# Shaping a nanobody against a Bacillus cereus group protein

Our target is a small protein from the Bacillus cereus group, annotated as a group-specific protein. The site we will look at includes a helical stretch, the loop leading into it, and nearby strands.

Target sequence: MNSFKVFIALKDGKYLEVEENMIKLNREQYFSCLSNSLITESFINVGHLFICVDEIQSIQVFSTGGTVENDNL

Our binder is a nanobody, a single antibody domain of 120 residues with three binding loops, CDR1, CDR2 and CDR3. We number its residues sequentially along the chain, with no antibody numbering scheme.

Starting nanobody: QVKLQQSGGGLVQPGGSLRLSCAASESISGIYIMGWYRQAPGNQRELVATIIITGVINYADSVKGRFTISRDNAKNTVYLQMNNLEPGDTAVYYCNLAVYRGLRPVQDYWGQGTQVTVSS

A model of the two together, with the target as the first chain:
């Protein structure tokens, strides 16, 4: 099982940070699913968030033990 | 609703080869991952190899270079070619299919399991 930190920049200038836990996918597989979802879906679930794809400007994914903290500093 | 039919497996000498196959009973819409897990007596079930529908593969370190996973999209089937088998590869091998909605596994199907025994 793997964990990731996911950072989402929204088109309105907000920045979200969410943790994904207990993921069977490795980072590359997770990113492949994410990339496909951004093309095929109107909304995506990331951690506890449900986000409209049209609101997303960029997404970054880091493995557990990355240098970035949760978004609610 | 989705059934996974496993075939292959058996008894082989060290250094030998086996090929496992796993066929899904129907086509899966959306993103899904198929692959193989194994469980030896007294151990937890562990990942062996998985392939996502987009083609990205994940191998356990212990099988890299010896095992090859492949997919036949037309038959909804994945194959595991196991070469240079070692006694430590002895386990029950389970096929798994996980259907994803976005980034969440929403359905999780398991095959019946097949014994692989590597013994001289």
């Amino acid at each position: 099982m793997n964990s990731f930190k996911v950072f989402i920049a929204l088109k309105d200038g907000k920045y979200l940070e969410v943790e994904e836990n207990m993921i069977k996918l490795n980072r590359e597989q997770y990113f492949s699913c994410l990339s496909n979802s951004l093309i095929t879906e109107s909304f995506i679930n990331v951690g506890h968030l449900f986000i409209c794809v049209d609101e997303i400007q960029s997404i970054q994914v880091f493995s557990t033990g990355g240098t970035v903290e949760n978004d609610n500093l | 609703q989705v059934k996974l039919q496993q075939s292959g497996g058996g008894l082989v000498q060290p250094g030998g080869s086996l090929r496992l196959s796993c066929a899904a009973s129907e086509s899966i819409s959306g993103i899904y991952i198929m692959g193989w897990y194994r469980q030896a007596p007294g151990n937890q079930r562990e990942l062996v190899a998985t392939i996502i529908i987009t083609g990205v593969i994940n191998y356990a370190d212990s099988v890299k270079g010896r095992f090859t996973i492949s997919r036949d999209n037309a038959k909804n089937t994945v194959y595991l070619q196991m070469n240079n088998l070692e006694p430590g590869d002895t386990a029950v091998y389970y096929c798994n299919l996980a259907v994803y909605r976005g980034l969440r596994p929403v359905q999780d199907y398991w095959g019946q399991g097949t014994q692989v025994t590597v013994s001289s």

Every structure and binding effect here is a model prediction, and none is an experimental measurement. In each round, a script mutates the best design so far, which we call the parent sequence. At the outset, the model cannot place the nanobody on the target with confidence.

## Across the three binding loops

In round 1, adding Tyr100Pro to the binder's CDR3 should make binding weaker. Neither version docks convincingly, so we cannot point to a lost contact. Proline removes an aromatic ring and restricts the backbone, and either could cost this loop something.

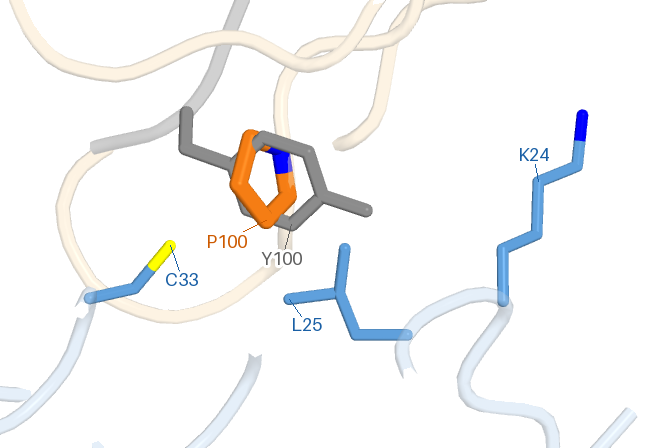
Tyr100Pro near target Lys24, Leu25 and Cys33, with the old side chain in gray, the new one in orange and the target's residues in blue. In every panel, a dashed line is a polar contact in that particular model; the description keeps to bonds found in a majority of the models.

Round 2 takes us to CDR1, where Ile33Val keeps predicted binding about steady. Valine is a branched hydrocarbon like isoleucine, just one carbon smaller. The placement stays uncertain, and we keep the parent sequence.

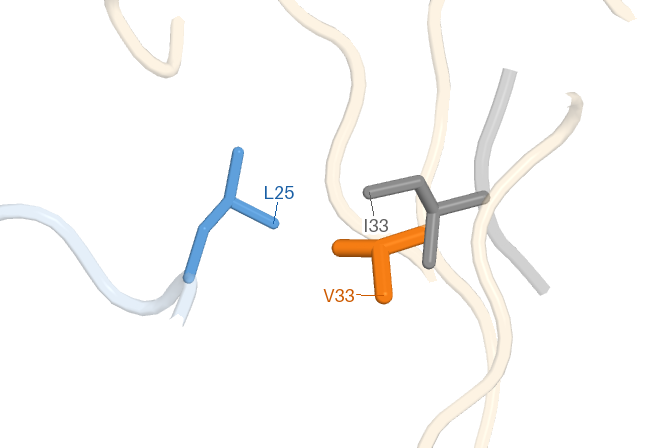
Ile33Val, shown with target Leu25.

In round 3, there is reason to expect that Ile52Gln, in CDR2, makes binding to the target weaker. A hydrophobic side chain gives way to a polar amide. Perhaps this position needs a nonpolar surface, though we have no reliable structure to check that against.

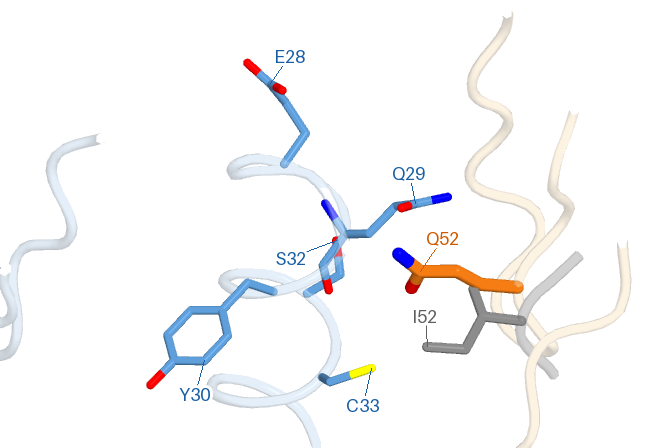
Ile52Gln beside the target stretch from Glu28 to Cys33.

Introduced next door in round 4, Ile51Thr gives a predicted affinity that is compromised. Threonine keeps the branching but is smaller and more polar. This position often faces into a nanobody's core, so the mutation may unsettle CDR2's support, but that is only an inference.

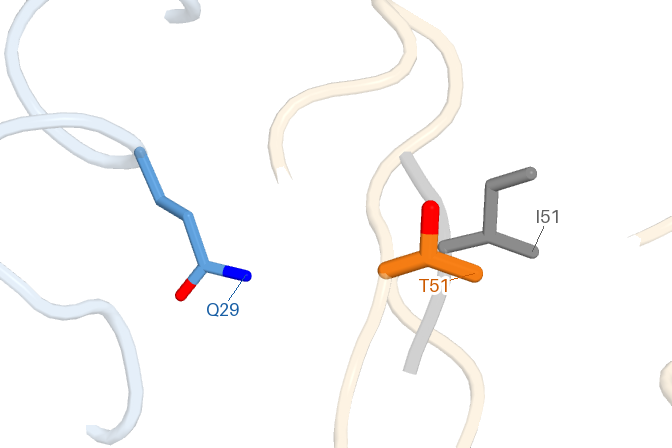
Ile51Thr, shown with target Gln29.

Round 5 compares Thr50Ser with the parent sequence, and the two are predicted to bind about equally. We do get contacts this time: the binder's Ser50 hydrogen-bonds to target Gln29 through both its backbone and its side chain. Serine retains threonine's hydroxyl, which may be why the swap is tolerated. With no clear gain, Thr50 stays.

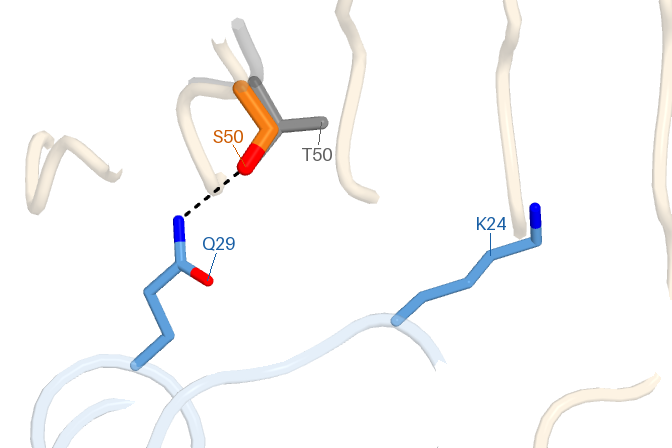
Thr50Ser with target Lys24 and Gln29.

Under Ile52Lys, in round 6, the modelled interface with the target becomes weaker. The binding geometry is still unresolved. Lysine brings a positive charge to this CDR2 position, and its result, like glutamine's, suggests that polarity is unwelcome there.

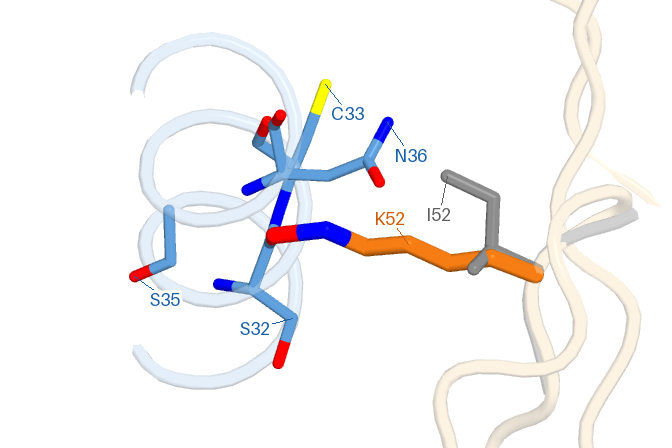
Ile52Lys near target Ser32, Cys33, Ser35 and Asn36, with the old binder laid onto the new pose.

In round 7, adding Asn58Arg to CDR2 should make binding weaker. A compact, neutral amide becomes a long, charged side chain. Size or charge could be responsible, and without dependable contacts we cannot say which.

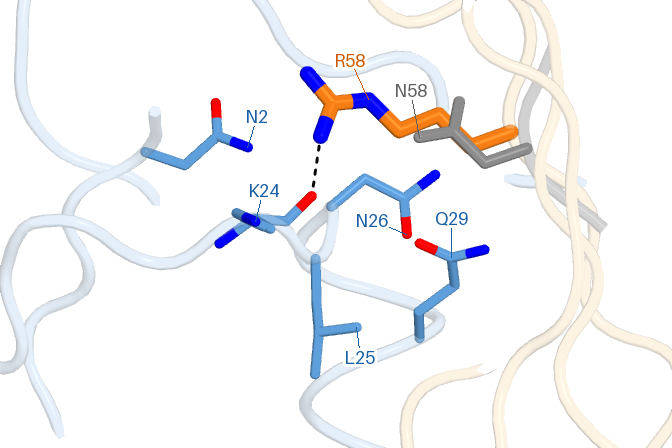
Asn58Arg among target residues including Lys24, Asn26 and Gln29.

Round 8 tries Ile52Tyr, and here the mutation lowers predicted binding. Again there is no settled arrangement to inspect. Tyrosine offers plenty of nonpolar surface, but as a broad ring with a hydroxyl, so shape may count at this position as well as polarity.

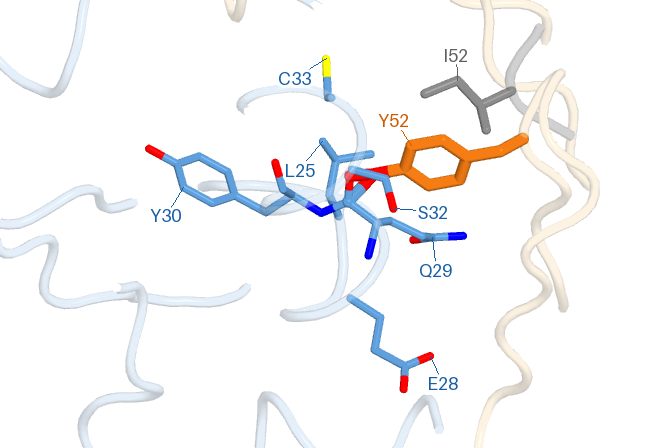
Ile52Tyr with target residues including Leu25, Gln29 and Cys33.

## CDR3 and the neighboring loops

For round 9, there is reason to expect that Val106Thr, in CDR3, makes binding neither stronger nor weaker. The two side chains have nearly the same shape, with a hydroxyl replacing a methyl. Docking remains uncertain, and we keep valine.

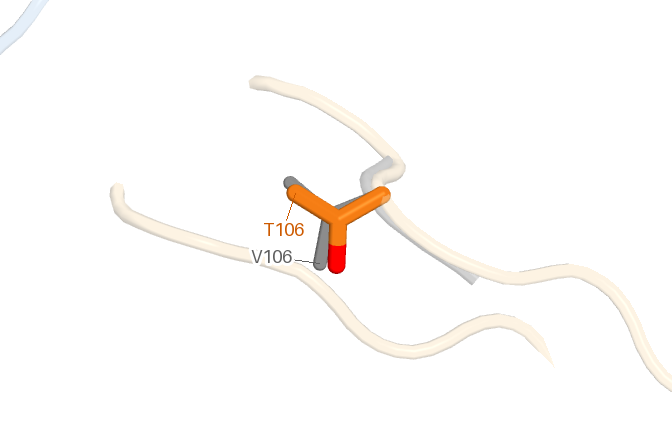
Val106Thr, with no target residue close enough to be drawn.

Introduced together into CDR1 in round 10, Ile31Leu/Ile33Glu give a predicted affinity that is reduced. The first mutation rearranges a hydrocarbon, while the second puts a negative charge in place of one. The charge is the more obvious suspect, but we have neither trustworthy contacts nor a test of either mutation alone.

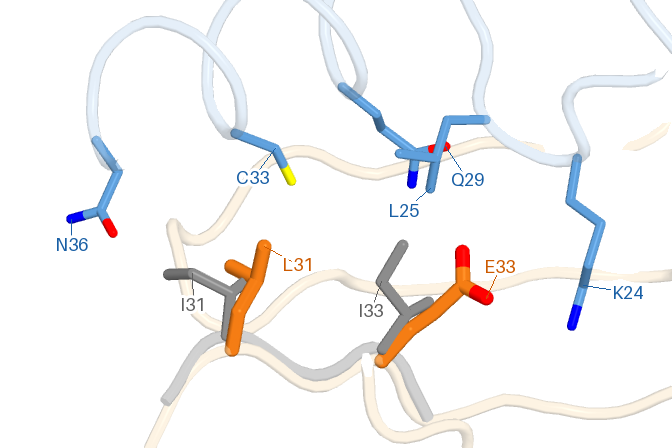
Ile31Leu/Ile33Glu with target Lys24, Leu25, Gln29, Cys33 and Asn36.

Round 11 sets Val56Leu/Arg104Ile against the parent sequence, and the prediction comes out worse. The pair enlarges a hydrophobic residue in CDR2 and removes a positive charge from CDR3. The model places neither binder reliably, so we cannot divide the blame.

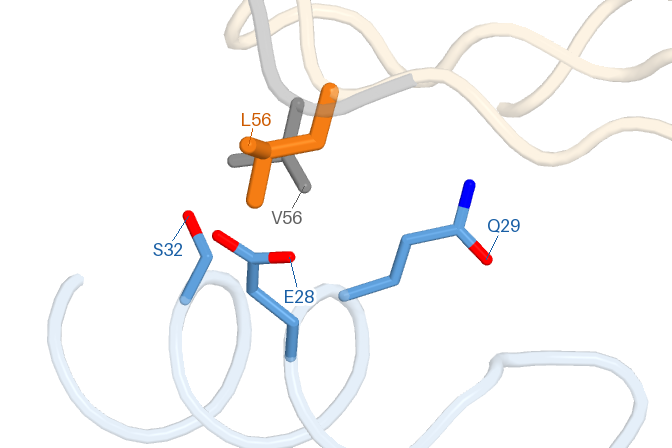
Val56Leu with target Glu28, Gln29 and Ser32.

Under Gly102Asn, in round 12, the predicted interface with the target becomes far stronger. Where the parent sequence has no dependable placement, this binder docks, with the backbone of Asn102 in CDR3 hydrogen-bonding to Asn45 on a target strand.

Notice that a backbone bond does not in itself require asparagine. Glycine is very flexible, so one reading is that asparagine steadies the loop while supplying an amide that can pair with the strand's polar groups. We carry Gly102Asn forward in the new parent sequence.

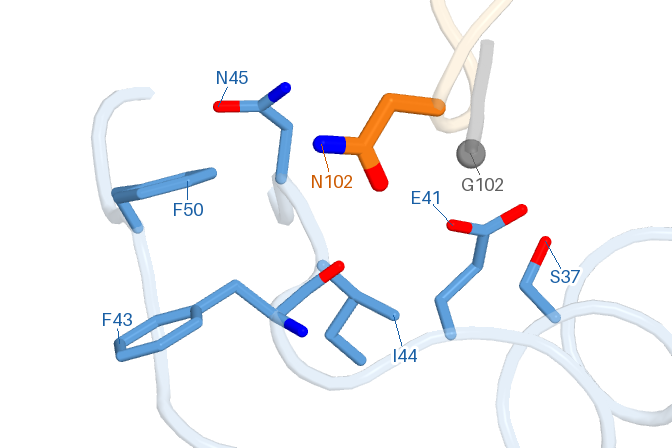
Gly102Asn with target residues including Glu41, Phe43, Ile44 and Asn45.

## The helix and the strand beyond it

In round 13, adding Ile31Met/Ile52Leu to the binder should make binding tighter. In CDR1, Met31 rests against target Cys33 and Asn36, just as isoleucine does. In CDR2, Leu52 likewise keeps isoleucine's partners, target Gln29 and Cys33. Nearby, the binder's Thr54 loses its packing against target Ser32.

So the list of contacts does not explain the gain. Both new side chains stay hydrophobic while dropping the branch next to the backbone, which may let them settle more comfortably around Cys33 on the helix. We cannot credit either one alone, and both join the parent sequence.

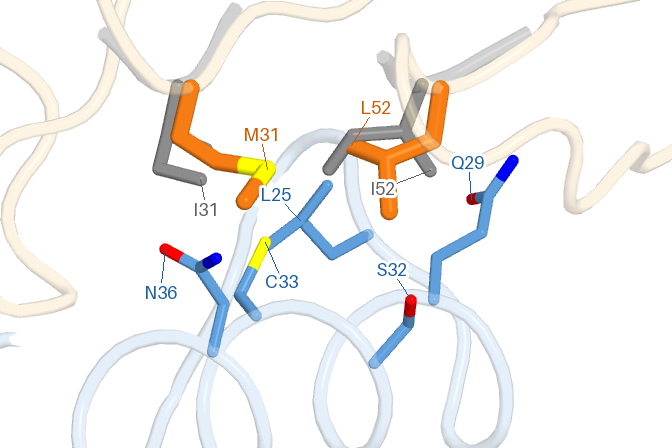
Ile31Met/Ile52Leu with target residues including Gln29, Ser32, Cys33 and Asn36.

Round 14 brings Thr50Leu, and here predicted binding falls sharply. In the parent sequence, the binder's Thr50 hydrogen-bonds to target Gln29. With leucine, the model no longer finds a convincing complex. Recall that serine is tolerated at this position, albeit in an earlier background. Together, the results suggest that Gln29 wants a small partner with a hydroxyl, and leucine fails on both counts. We keep threonine.

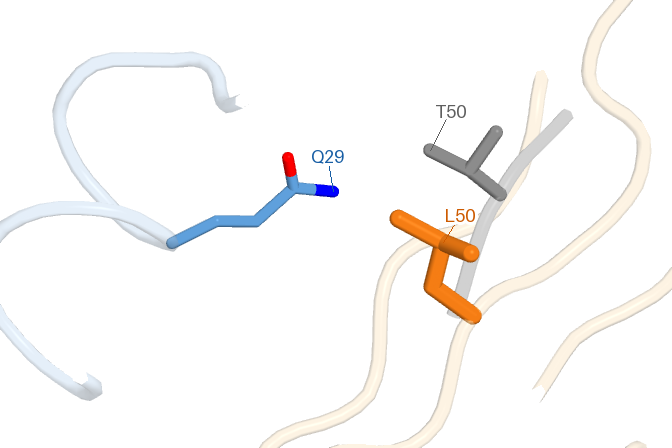
Thr50Leu, shown with target Gln29.

In round 15, there is reason to expect that Leu52His/Arg104Gln makes binding to the target much weaker. Before the change, the binder's Leu52 lies against target Gln29 and Cys33. Its Arg104 forms a salt bridge with target Glu20, and both packs against Asn45 and hydrogen-bonds to that residue's backbone. Afterwards, there is no reliable docking.

Histidine puts a polar ring on the helix, and glutamine lacks the charge for a salt bridge. Either could be costly, and the pair does not tell us which matters more. Both are dropped.

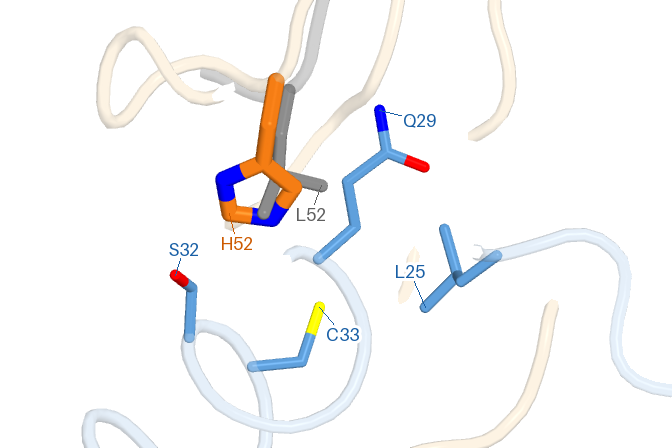
Leu52His with target Leu25, Gln29, Ser32 and Cys33.

Introduced into the binder in round 16, Val56Phe/Asn102Leu give a predicted affinity that is severely compromised. Phe56 keeps valine's packing on target Glu28 and Gln29 and its backbone bond to Gln29, and it also reaches Ser32. Leu102 touches target Glu41 and bonds to Asn45 through its own backbone, but it cannot make the side-chain hydrogen bond that Asn102 offers to the backbone of target Phe43. The binder's Asn58 also loses its hydrogen bond to target Asn26.

Extra packing, then, does not guarantee a better prediction. The lost polar bonds may outweigh it, or the ring may crowd CDR2, and we cannot separate the two mutations. The parent sequence stays as it is.

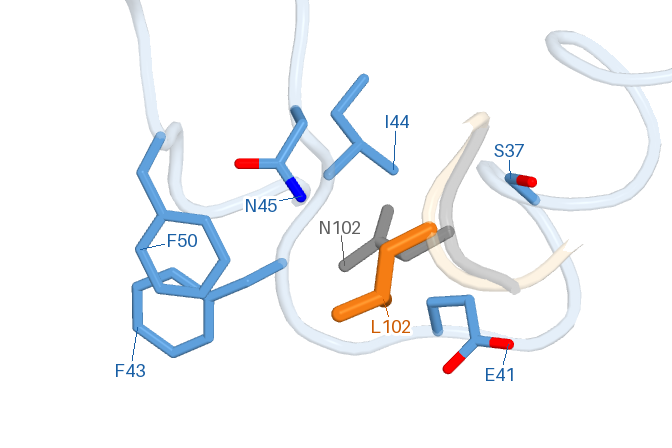
Asn102Leu with target residues including Glu41, Phe43, Ile44 and Asn45.

## The target's loop and the flank of CDR3

Round 17 weighs Ile33Leu against the parent sequence, and predicted binding improves. The binder's Ile33 touches only target Leu25, whereas Leu33 contacts both Leu25 and Lys24. The surroundings adjust too: the binder's framework residue Tyr37 gains contact with Lys24, while its Ala98 loses it.

Leucine carries its branch farther from the backbone, which may help it cover Leu25 and the hydrocarbon stem of the lysine. That fits valine bringing no gain here, and the glutamate-containing pair faring worse. We carry Ile33Leu forward.

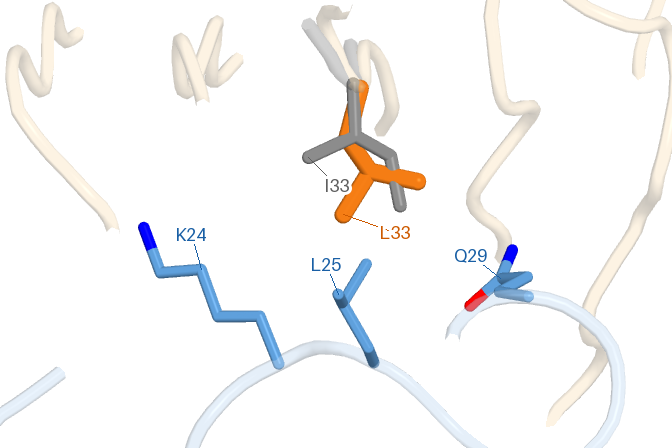
Ile33Leu with target Lys24, Leu25 and Gln29.

Under Val106Thr, revisited in round 18, the modelled interface becomes neither stronger nor weaker. Neither valine nor threonine makes lasting contact with the target, which is probably why this CDR3 swap is neutral in both backgrounds. Valine stays.

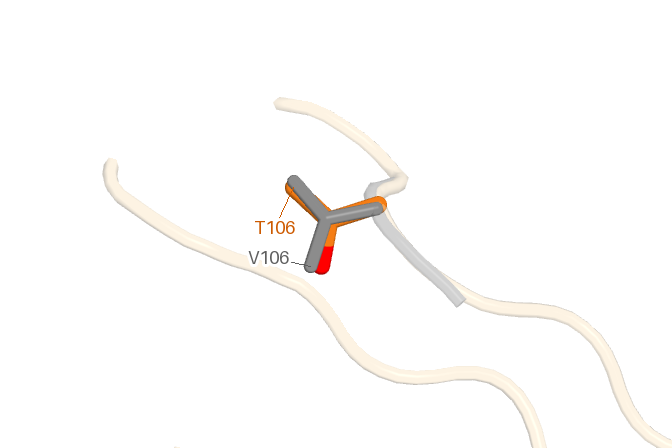
Val106Thr, with no target residue near enough to be shown.

## The whole interface

The best design overall is the one from round 17, carrying Ile31Met/Ile33Leu/Ile52Leu/Gly102Asn. It is predicted to bind far better than the starting nanobody, and the model is confident about its interface.

Final nanobody: QVKLQQSGGGLVQPGGSLRLSCAASESISGMYLMGWYRQAPGNQRELVATILITGVINYADSVKGRFTISRDNAKNTVYLQMNNLEPGDTAVYYCNLAVYRNLRPVQDYWGQGTQVTVSS

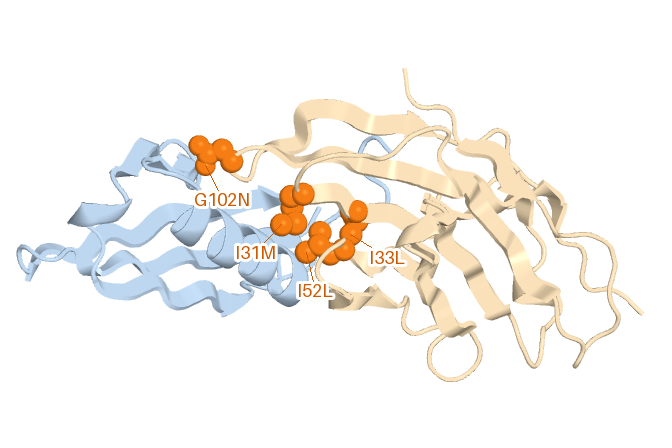
The whole final complex, with the target in pale blue, the binder in pale orange and the side chains that differ from the start as orange spheres.

So what does this target want? Along its strand, the predictions favor a small amide at binder position 102. Gly102Asn is the only mutation to give a large gain alone, and in the final model Asn102 hydrogen-bonds to the backbone of target Phe43 and Asn45 while resting on Ile44. Close by, they favor keeping the binder's Arg104 opposite target Glu20, although we only ever see it replaced alongside another mutation.

On the helix, they favor aliphatic side chains. The binder's Met31, Leu52 and Leu103 gather around target Cys33, with Leu103, which we never vary, also covering Tyr30 and Leu34. Beside that patch, CDR2 supplies compact partners: Thr50 and the backbone of Val56 bond to target Gln29, Thr54 to Ser32, and Asn58 to Asn26.

At the target's loop, they favor leucine at binder position 33, sharing Leu25 with the binder's Tyr100. Target Lys24 meets the binder's Leu33 and Tyr37, hydrogen-bonds to its Asn96 and forms a salt bridge with its Asp108. The framework contributes as well, with Tyr37 and Arg45 against target Leu73, and the backbone of Arg45 bonded to Asn70.

The predictions argue against polar, charged or aromatic residues at binder position 52, leucine at 50, threonine at 51, arginine at 58 and proline at 100. Less firmly, because the evidence comes from pairs, they discourage glutamate at 33, larger side chains at 56, leucine at 102 and losing the charge at 104. What they favor is well-shaped hydrophobic packing on Cys33 and Leu25, with the hydrogen bonds and salt bridges around it kept intact.